The target was small ribosomal subunit protein uS8: MLNDPLADALSIIKNAEIRGIHKCIIRPSSKLIGGVLTLLKEKGYLGNFEFVEDGKAGIYQVELLGSINNCGVIKPRYPIKLKEMDKWEARYLPARDFGLLILTTTDGIIAHDEARKKGIGGKLLAYVY

The starting binder was a nanobody: QGQLVESGGGLVQPGGSLRLSCADAGSTLSSSWSGWYRQAPGKERELVARINKGGYPHYADFVKGRFTISRDNAKSTLYLQMNSLKPEDTAMYYCAKLVPRPGGMPPVYWGQGTRVTVSA

The two are predicted to dock like this:
Amino acid sequence: MLNDPLADALSIIKNAEIRGIHKCIIRPSSKLIGGVLTLLKEKGYLGNFEFVEDGKAGIYQVELLGSINNCGVIKPRYPIKLKEMDKWEARYLPARDFGLLILTTTDGIIAHDEARKKGIGGKLLAYVY
Amino acid sequence: QGQLVESGGGLVQPGGSLRLSCADAGSTLSSSWSGWYRQAPGKERELVARINKGGYPHYADFVKGRFTISRDNAKSTLYLQMNSLKPEDTAMYYCAKLVPRPGGMPPVYWGQGTRVTVSA
């Protein structure tokens, strides 16, 4: 329907993980996509990734670890309060603490467990498990 | 099936080691994501380590370097080797598996847990 580079990026990652591929290319790069990839690397769902010039917006080359069962964007980007977090976790993740809800917040792109620790809400971007 | 049985817990001194085992009577570990979770008294259950169906391991940040997850497909058994144990590691340890299925959120199957106590 509408162009959604984050949705495309997560779809590429999901499909590559299903096939057991060790690297994939995310095109184009963006600050949003870079933030999500950084979080996934920090949480151990992805390996290293690097930005590579391609004459335009650039690309990411992403190392895959086989650690992702499923991932996707959440639409719309629901604004959520801290007290609603359990409901959203139950809706998108198969069990408590099995995977991540990814949020954009005033503190940047963070996972739902960090949002709980900080006592803040945000807008839902994606899920990964 | 959904029958996972943990063993290997016990009482150990700080700095000690334990090896947890999780036997899967349903023999689906080789086709599933599986892992170890823990729950300390008064705290919520948290991921410790998991392994995908291809055998690639993944660890929570607090574990880094101290624990090793592995899987023996011939024995349908998941292991967690725990070294350099700390009092903070005291918890009930559960194994879990996620069995893919067509059409919908796959269920997660849990064992009954094995207790690990690390005390000075």
């Amino acid at each position: 329907m509408l162009n959604d580079p984050l949705a495309d990026a997560l779809s590429i990652i999901k499909n590559a993980e299903i096939r057991g591929i060790h690297k994939c290319i995310i095109r184009p790069s963006s600050k949003l996509i870079g933030g999500v990839l950084t979080l996934l690397k920090e949480k151990g769902y992805l390996g290293n990734f690097e930005f590579v010039e391609d004459g335009k917006a650039g690309i990411y080359q992403v190392e895959l670890l086989g650690s992702i069962n499923n991932c996707g964007v959440i639409k719309p980007r629901y604004p959520i309060k801290l007290k609603e977090m359990d409901k959203w976790e139950a809706r998108y993740l198969p069990a408590r603490d099995f995977g991540l809800l990814i949020l954009t917040t005033t503190d940047g792109i963070i996972a739902h467990d960090e949002a709980r620790k900080k006592g803040i809400g945000g807008k839902l971007l994606a899920y990964v498990y | 099936q959904g029958q996972l049985v943990e063993s290997g817990g016990g009482l150990v001194q700080p700095g000690g080691s334990l090896r947890l085992s999780c036997a899967d009577a349903g023999s689906t570990l080789s086709s599933s994501w599986s892992g170890w979770y823990r729950q300390a008294p008064g705290k919520e259950r948290e991921l410790v380590a998991r392994i995908n169906k291809g055998g690639y391991p993944h660890y929570a940040d607090f574990v880094k370097g101290r624990f090793t997850i592995s899987r023996d497909n011939a024995k349908s058994t998941l292991y967690l080797q725990m070294n350099s144990l700390k009092p903070e590691d005291t918890a009930m340890y559960y194994c879990a598996k996620l069995v893919p299925r067509p059409g919908g959120m796959p269920p997660v199957y849990w064992g009954q847990g094995t207790r690990v106590t690390v005390s000075a």

The site spanned the target's E42–Y45, L65–N69 and R91–L100 stretches, along with D113, K117 and Y129. At the start, the binder's CDR3 lay against the region around target P94, while binder W33 met target I68 and N69. Numbering runs sequentially along each chain, without an antibody scheme. Every structure and effect described here came from a model that predicts and scores interfaces, and none was measured. Each candidate was made from, and compared with, the best design so far, called the reference.

## Candidate 1: Y56W, H58Y, P106I

Our model estimated that Y56W and H58Y in CDR2, with P106I in CDR3, diminished binding. Binder Y56 had made no consistent contact, H58 had grazed target K43, and P106 had grazed target P94 and Y129. The candidate could not be placed reliably, and those faint contacts did not explain the loss.

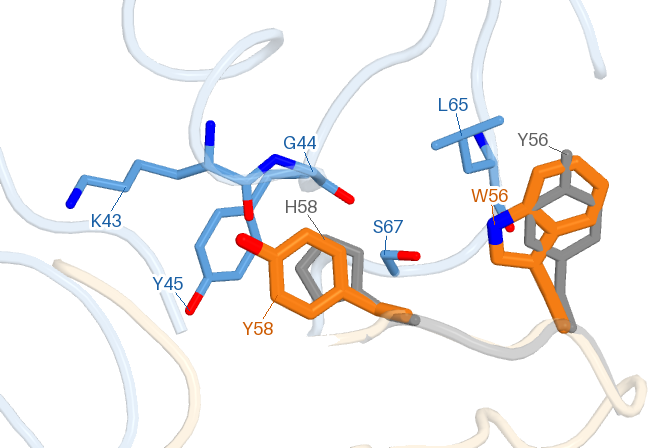
Y56W and H58Y are overlaid on the earlier pose near target K43, G44 and Y45, with old side chains gray, new ones orange and target residues blue. Only one of the repeated predictions is pictured each time, with dashes for its possible hydrogen bonds; the description keeps to bonds found in a majority of the models.

## Candidate 2: N52L

With N52L in CDR2, the design ranked above the reference in predicted binding. Asparagine had only brushed target S67, whereas leucine settled against G44, Y45 and S67. A nonpolar side chain probably covered this loop surface better and cost less to take out of water. This candidate became the reference.

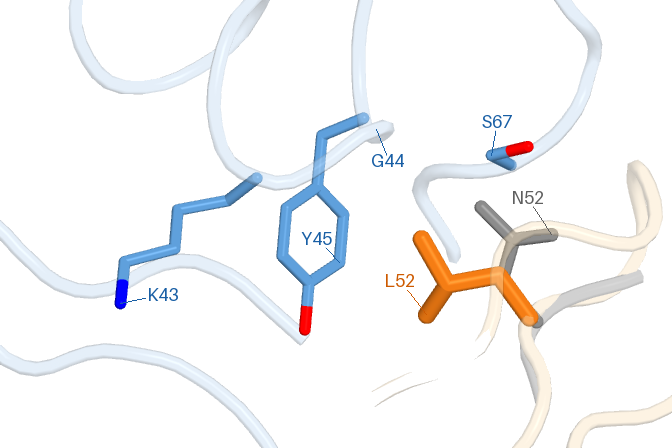
N52L is shown beside target G44, Y45 and S67, with the old binder laid onto the new pose.

## Candidate 3: L52F, L98T

The variant with L52F in CDR2 and L98T in CDR3 showed poorer predicted binding. Binder L52 had covered target G44, Y45 and S67, and L98 had rested on target N69, P94 and F98. No dependable pose emerged. Phenylalanine may have crowded its patch, or threonine may have offered too little nonpolar surface.

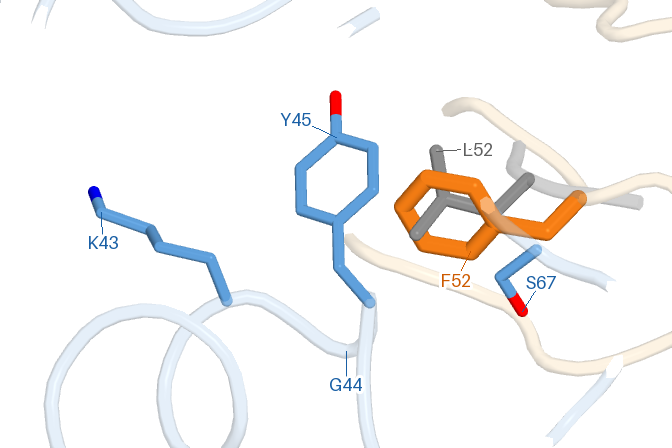
L52F is shown with target K43, G44, Y45 and S67.

## Candidate 4: G54H

With G54H in CDR2, the binder appeared in the model to hold the target more tightly. Glycine had offered a backbone hydrogen bond to target S67, while histidine lay against L65 and S67. The gain plausibly came from adding a side chain where there had been none. G54H joined N52L in the reference.

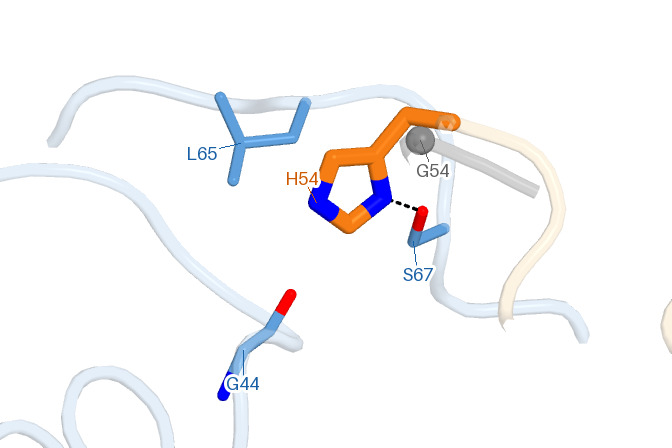
G54H is shown with target G44, L65 and S67.

## Candidate 5: L52K, Y56D, L98H

When L52K, Y56D and L98H were applied, predicted binding fell sharply. In the reference, binder Y56 now leaned on target K43 and G44 and hydrogen-bonded to the E42 backbone. Binder L52 still covered its patch, and L98 met target P94 and F98. The candidate had no trustworthy placement. Burying charged or polar groups at these positions was probably costly, though no single replacement could be blamed.

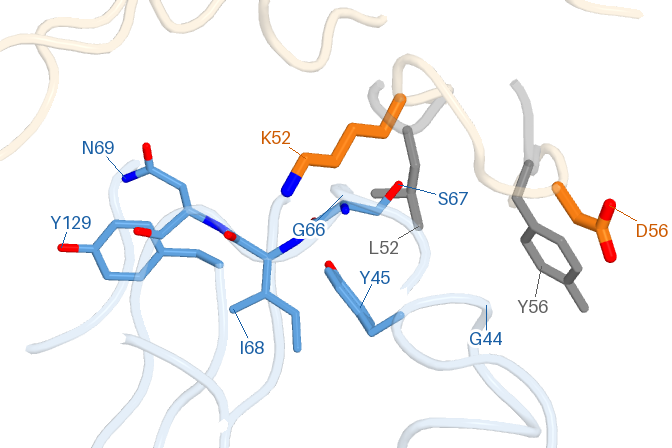
L52K and Y56D are overlaid on the earlier pose near target G44, Y45 and S67.

## Candidate 6: L29I, Y56F

Our model estimated that L29I in CDR1 and Y56F in CDR2 boosted binding. Neither residue at position 29 made steady contact with the target. Binder F56 stayed against target K43 and G44 but lacked tyrosine's hydrogen bond to the E42 backbone. This suggested that the ring mattered more than the hydroxyl, although the gain could not be assigned to either replacement. Both were carried forward.

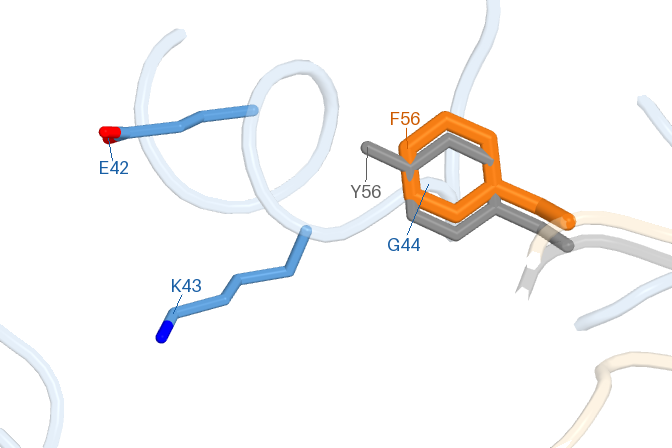
Y56F is shown with target E42, K43 and G44.

## Candidate 7: F56N, P100H

With F56N in CDR2 and P100H in CDR3, the design ranked below the reference in predicted binding. Binder N56 kept contact with target G44 but lost K43, and H100 only skimmed target N69, where proline had sat closely. Binder H54 gained contact with target G66 but lost the hydrogen bonds it had by then formed with S67 and the G44 backbone. The pair thus seemed to disturb a neighbor as well as their own contacts.

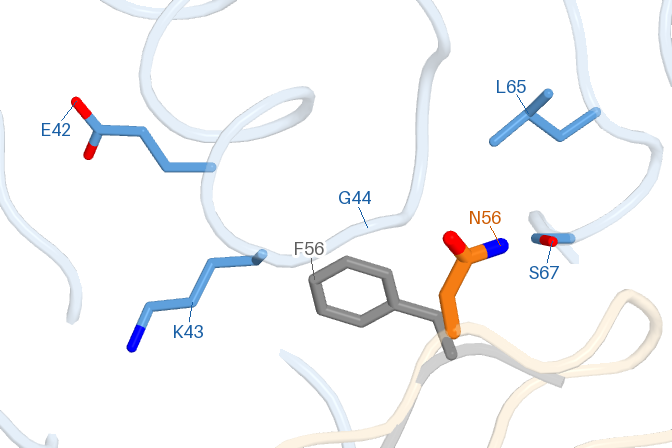
F56N is shown with target K43, G44, L65 and S67.

## Candidate 8: H54W

The H54W variant showed much poorer predicted binding. Histidine had touched target L65 and hydrogen-bonded to S67 and the G44 backbone. Tryptophan gave up those bonds, lying against target L65 and G66 and bonding to the L65 backbone instead. The larger ring apparently could not bridge the two target loops, and its new contacts did not compensate.

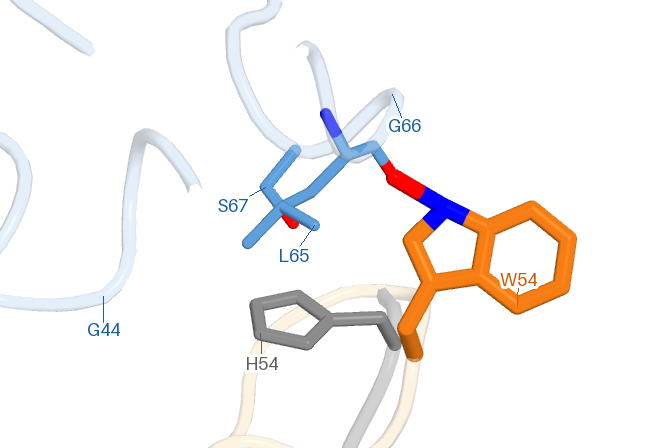
H54W is shown with target G44, L65, G66 and S67.

## Candidate 9: M105T

With M105T in CDR3, the binder appeared in the model to hold the target less tightly. Methionine had stretched across target Y92, L93 and P94, whereas threonine made only glancing contact with P94 and Y129. The short, polar side chain probably could not cover this largely hydrophobic surface.

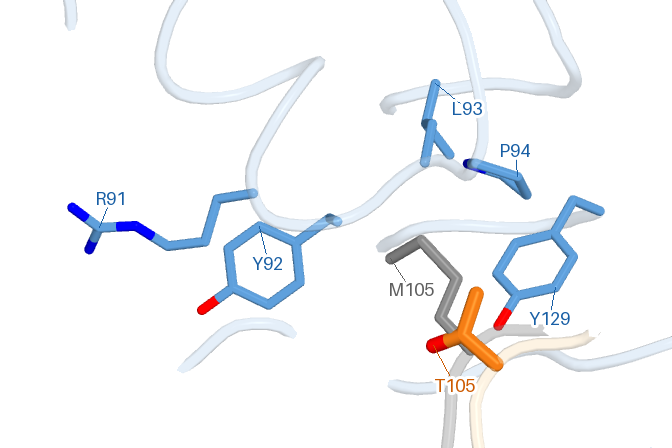
M105T is shown with target Y92, L93, P94 and Y129.

## Candidate 10: W33L, K53Q, H54N

When W33L in CDR1 was applied with K53Q and H54N in CDR2, predicted binding went up. Binder L33 retained tryptophan's contact with target F98. Binder K53 had merely brushed target G66 and S67, but Q53 rested on S67 and hydrogen-bonded to N69. Binder N54 lost contact with target L65 yet preserved the bonds to G44 and S67. Amides both donate and accept hydrogen bonds, which may have suited this polar stretch.

Elsewhere, binder Y37 and R50 closed onto target F98 as binder L98 left it, and R50 moved its hydrogen bond from the backbone of target K43 to that of D97. The credit could not be divided, and all three replacements entered the reference.

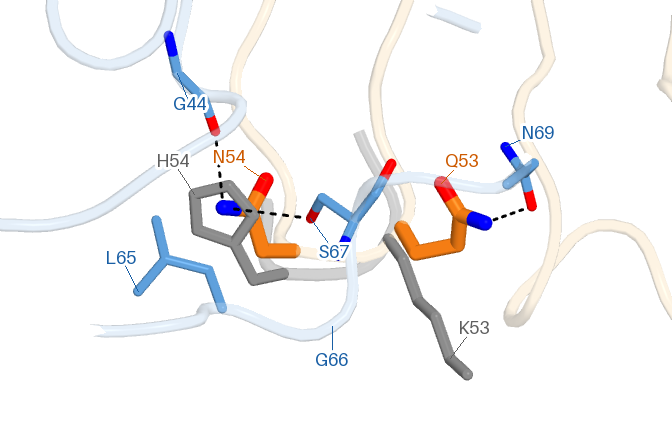
H54N and K53Q are shown with target G44, S67 and N69.

## Candidate 11: F56L, L98R

Our model estimated that F56L with L98R greatly diminished binding. Binder F56 had covered target K43 and G44, and L98 had lain against target N69 and P94. With no reliable pose for the candidate, losing the ring and burying a charge both remained possible causes.

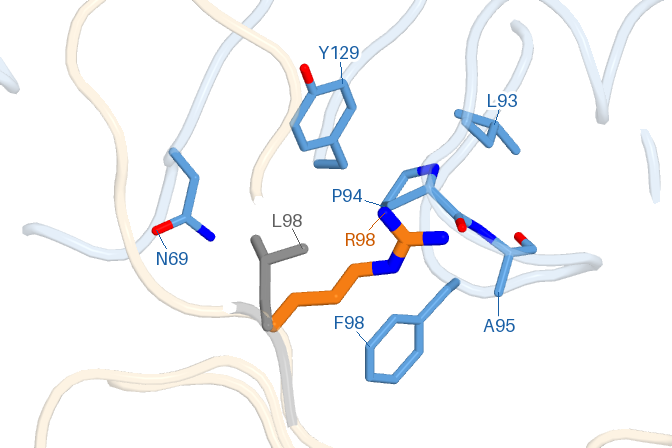
L98R is overlaid on the earlier pose near target N69, P94 and F98.

## Candidate 12: F56M, P106L

With F56M and P106L, the design ranked far below the reference in predicted binding. The replacements removed the aromatic ring over target K43 and G44 and the proline now resting on target Y129. The model could not settle on a placement. Both new side chains were hydrophobic, so shape or rigidity may have been what was missing.

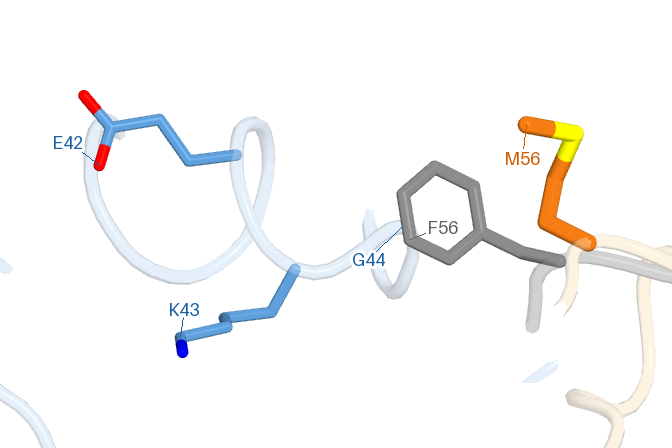
F56M is overlaid on the earlier pose near target E42, K43 and G44.

## Candidate 13: Q53T, H58N, P106V

The variant with Q53T, H58N and P106V showed much poorer predicted binding, and its pose was uncertain. Threonine may have been too short to keep glutamine's bond to target N69, and valine may have altered the CDR3 loop beside target Y129. Binder H58 had only grazed target D113, but its replacement could not be ruled out as a cause.

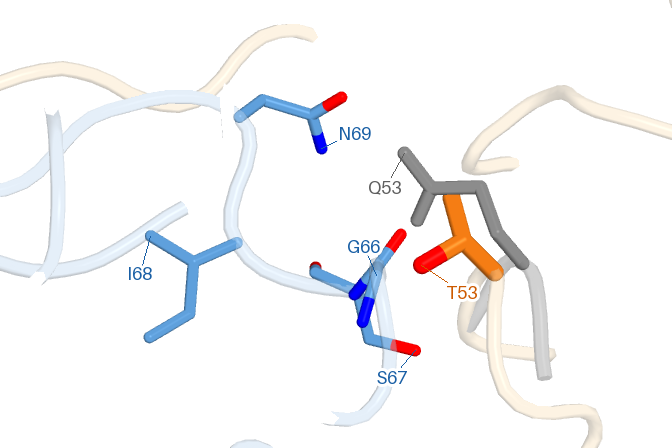
Q53T is overlaid on the earlier pose near target S67 and N69.

## Candidate 14: R50I, Q53Y, L98V

With R50I, Q53Y and L98V, the binder appeared in the model to hold the target far less tightly. Binder R50, in CDR2, had engaged target D97 and F98, Q53 had engaged S67 and N69, and L98 had met N69 and P94. No credible pose remained. Isoleucine's lack of hydrogen-bonding groups, tyrosine's bulk and valine's shorter reach could each have contributed.

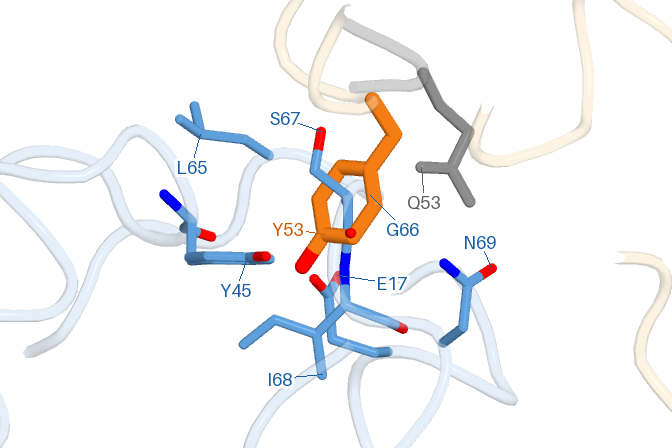
Q53Y is overlaid on the earlier pose near target S67, I68 and N69.

## Candidate 15: F56L

When F56L was applied alone, predicted binding dropped steeply. Leucine still met target G44 but no longer covered K43. A flat ring probably fitted across the glycine and neighboring lysine in a way that a branched chain could not. This replacement could therefore have accounted for the large loss in candidate 11, leaving the effect of L98R unknown.

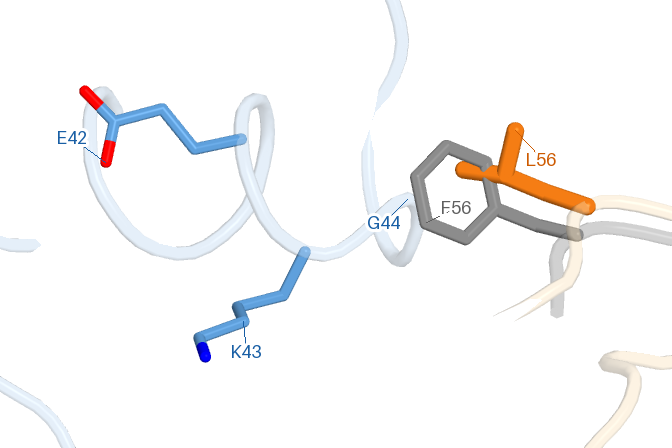
F56L is shown with target E42, K43 and G44.

## The resulting design

The best design overall was candidate 10: QGQLVESGGGLVQPGGSLRLSCADAGSTISSSLSGWYRQAPGKERELVARILQNGFPHYADFVKGRFTISRDNAKSTLYLQMNSLKPEDTAMYYCAKLVPRPGGMPPVYWGQGTRVTVSA

It differed from the start by L29I, W33L, N52L, K53Q, G54N and Y56F. Its predicted binding was far better, and its interface was modelled with confidence.

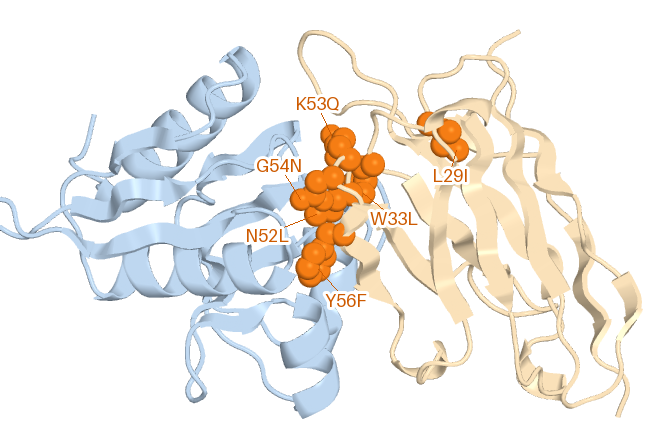
The final complex is shown with the target pale blue, the binder pale orange and the side chains that differ from the start as orange spheres.

The predictions favored a CDR2 that bridged the target's G44 and S67 loops. That meant leucine at binder position 52, phenylalanine at 56, and a modestly sized hydrogen-bonding residue, asparagine or histidine, at 54. Glutamine at 53 reached target N69, though its support came only from combined replacements.

On the other side of the site, the predictions favored a long nonpolar side chain at binder position 105, over target Y92–P94 and Y129. Binder L98, P106 and V108 extended that cover, while L33, Y37 and R50 gathered around target F98, although none of these was tested alone. The clearest things to avoid were tryptophan at 54, leucine at 56 and threonine at 105. Combinations that put charged or polar residues at 52, 56 or 98 were also disfavored.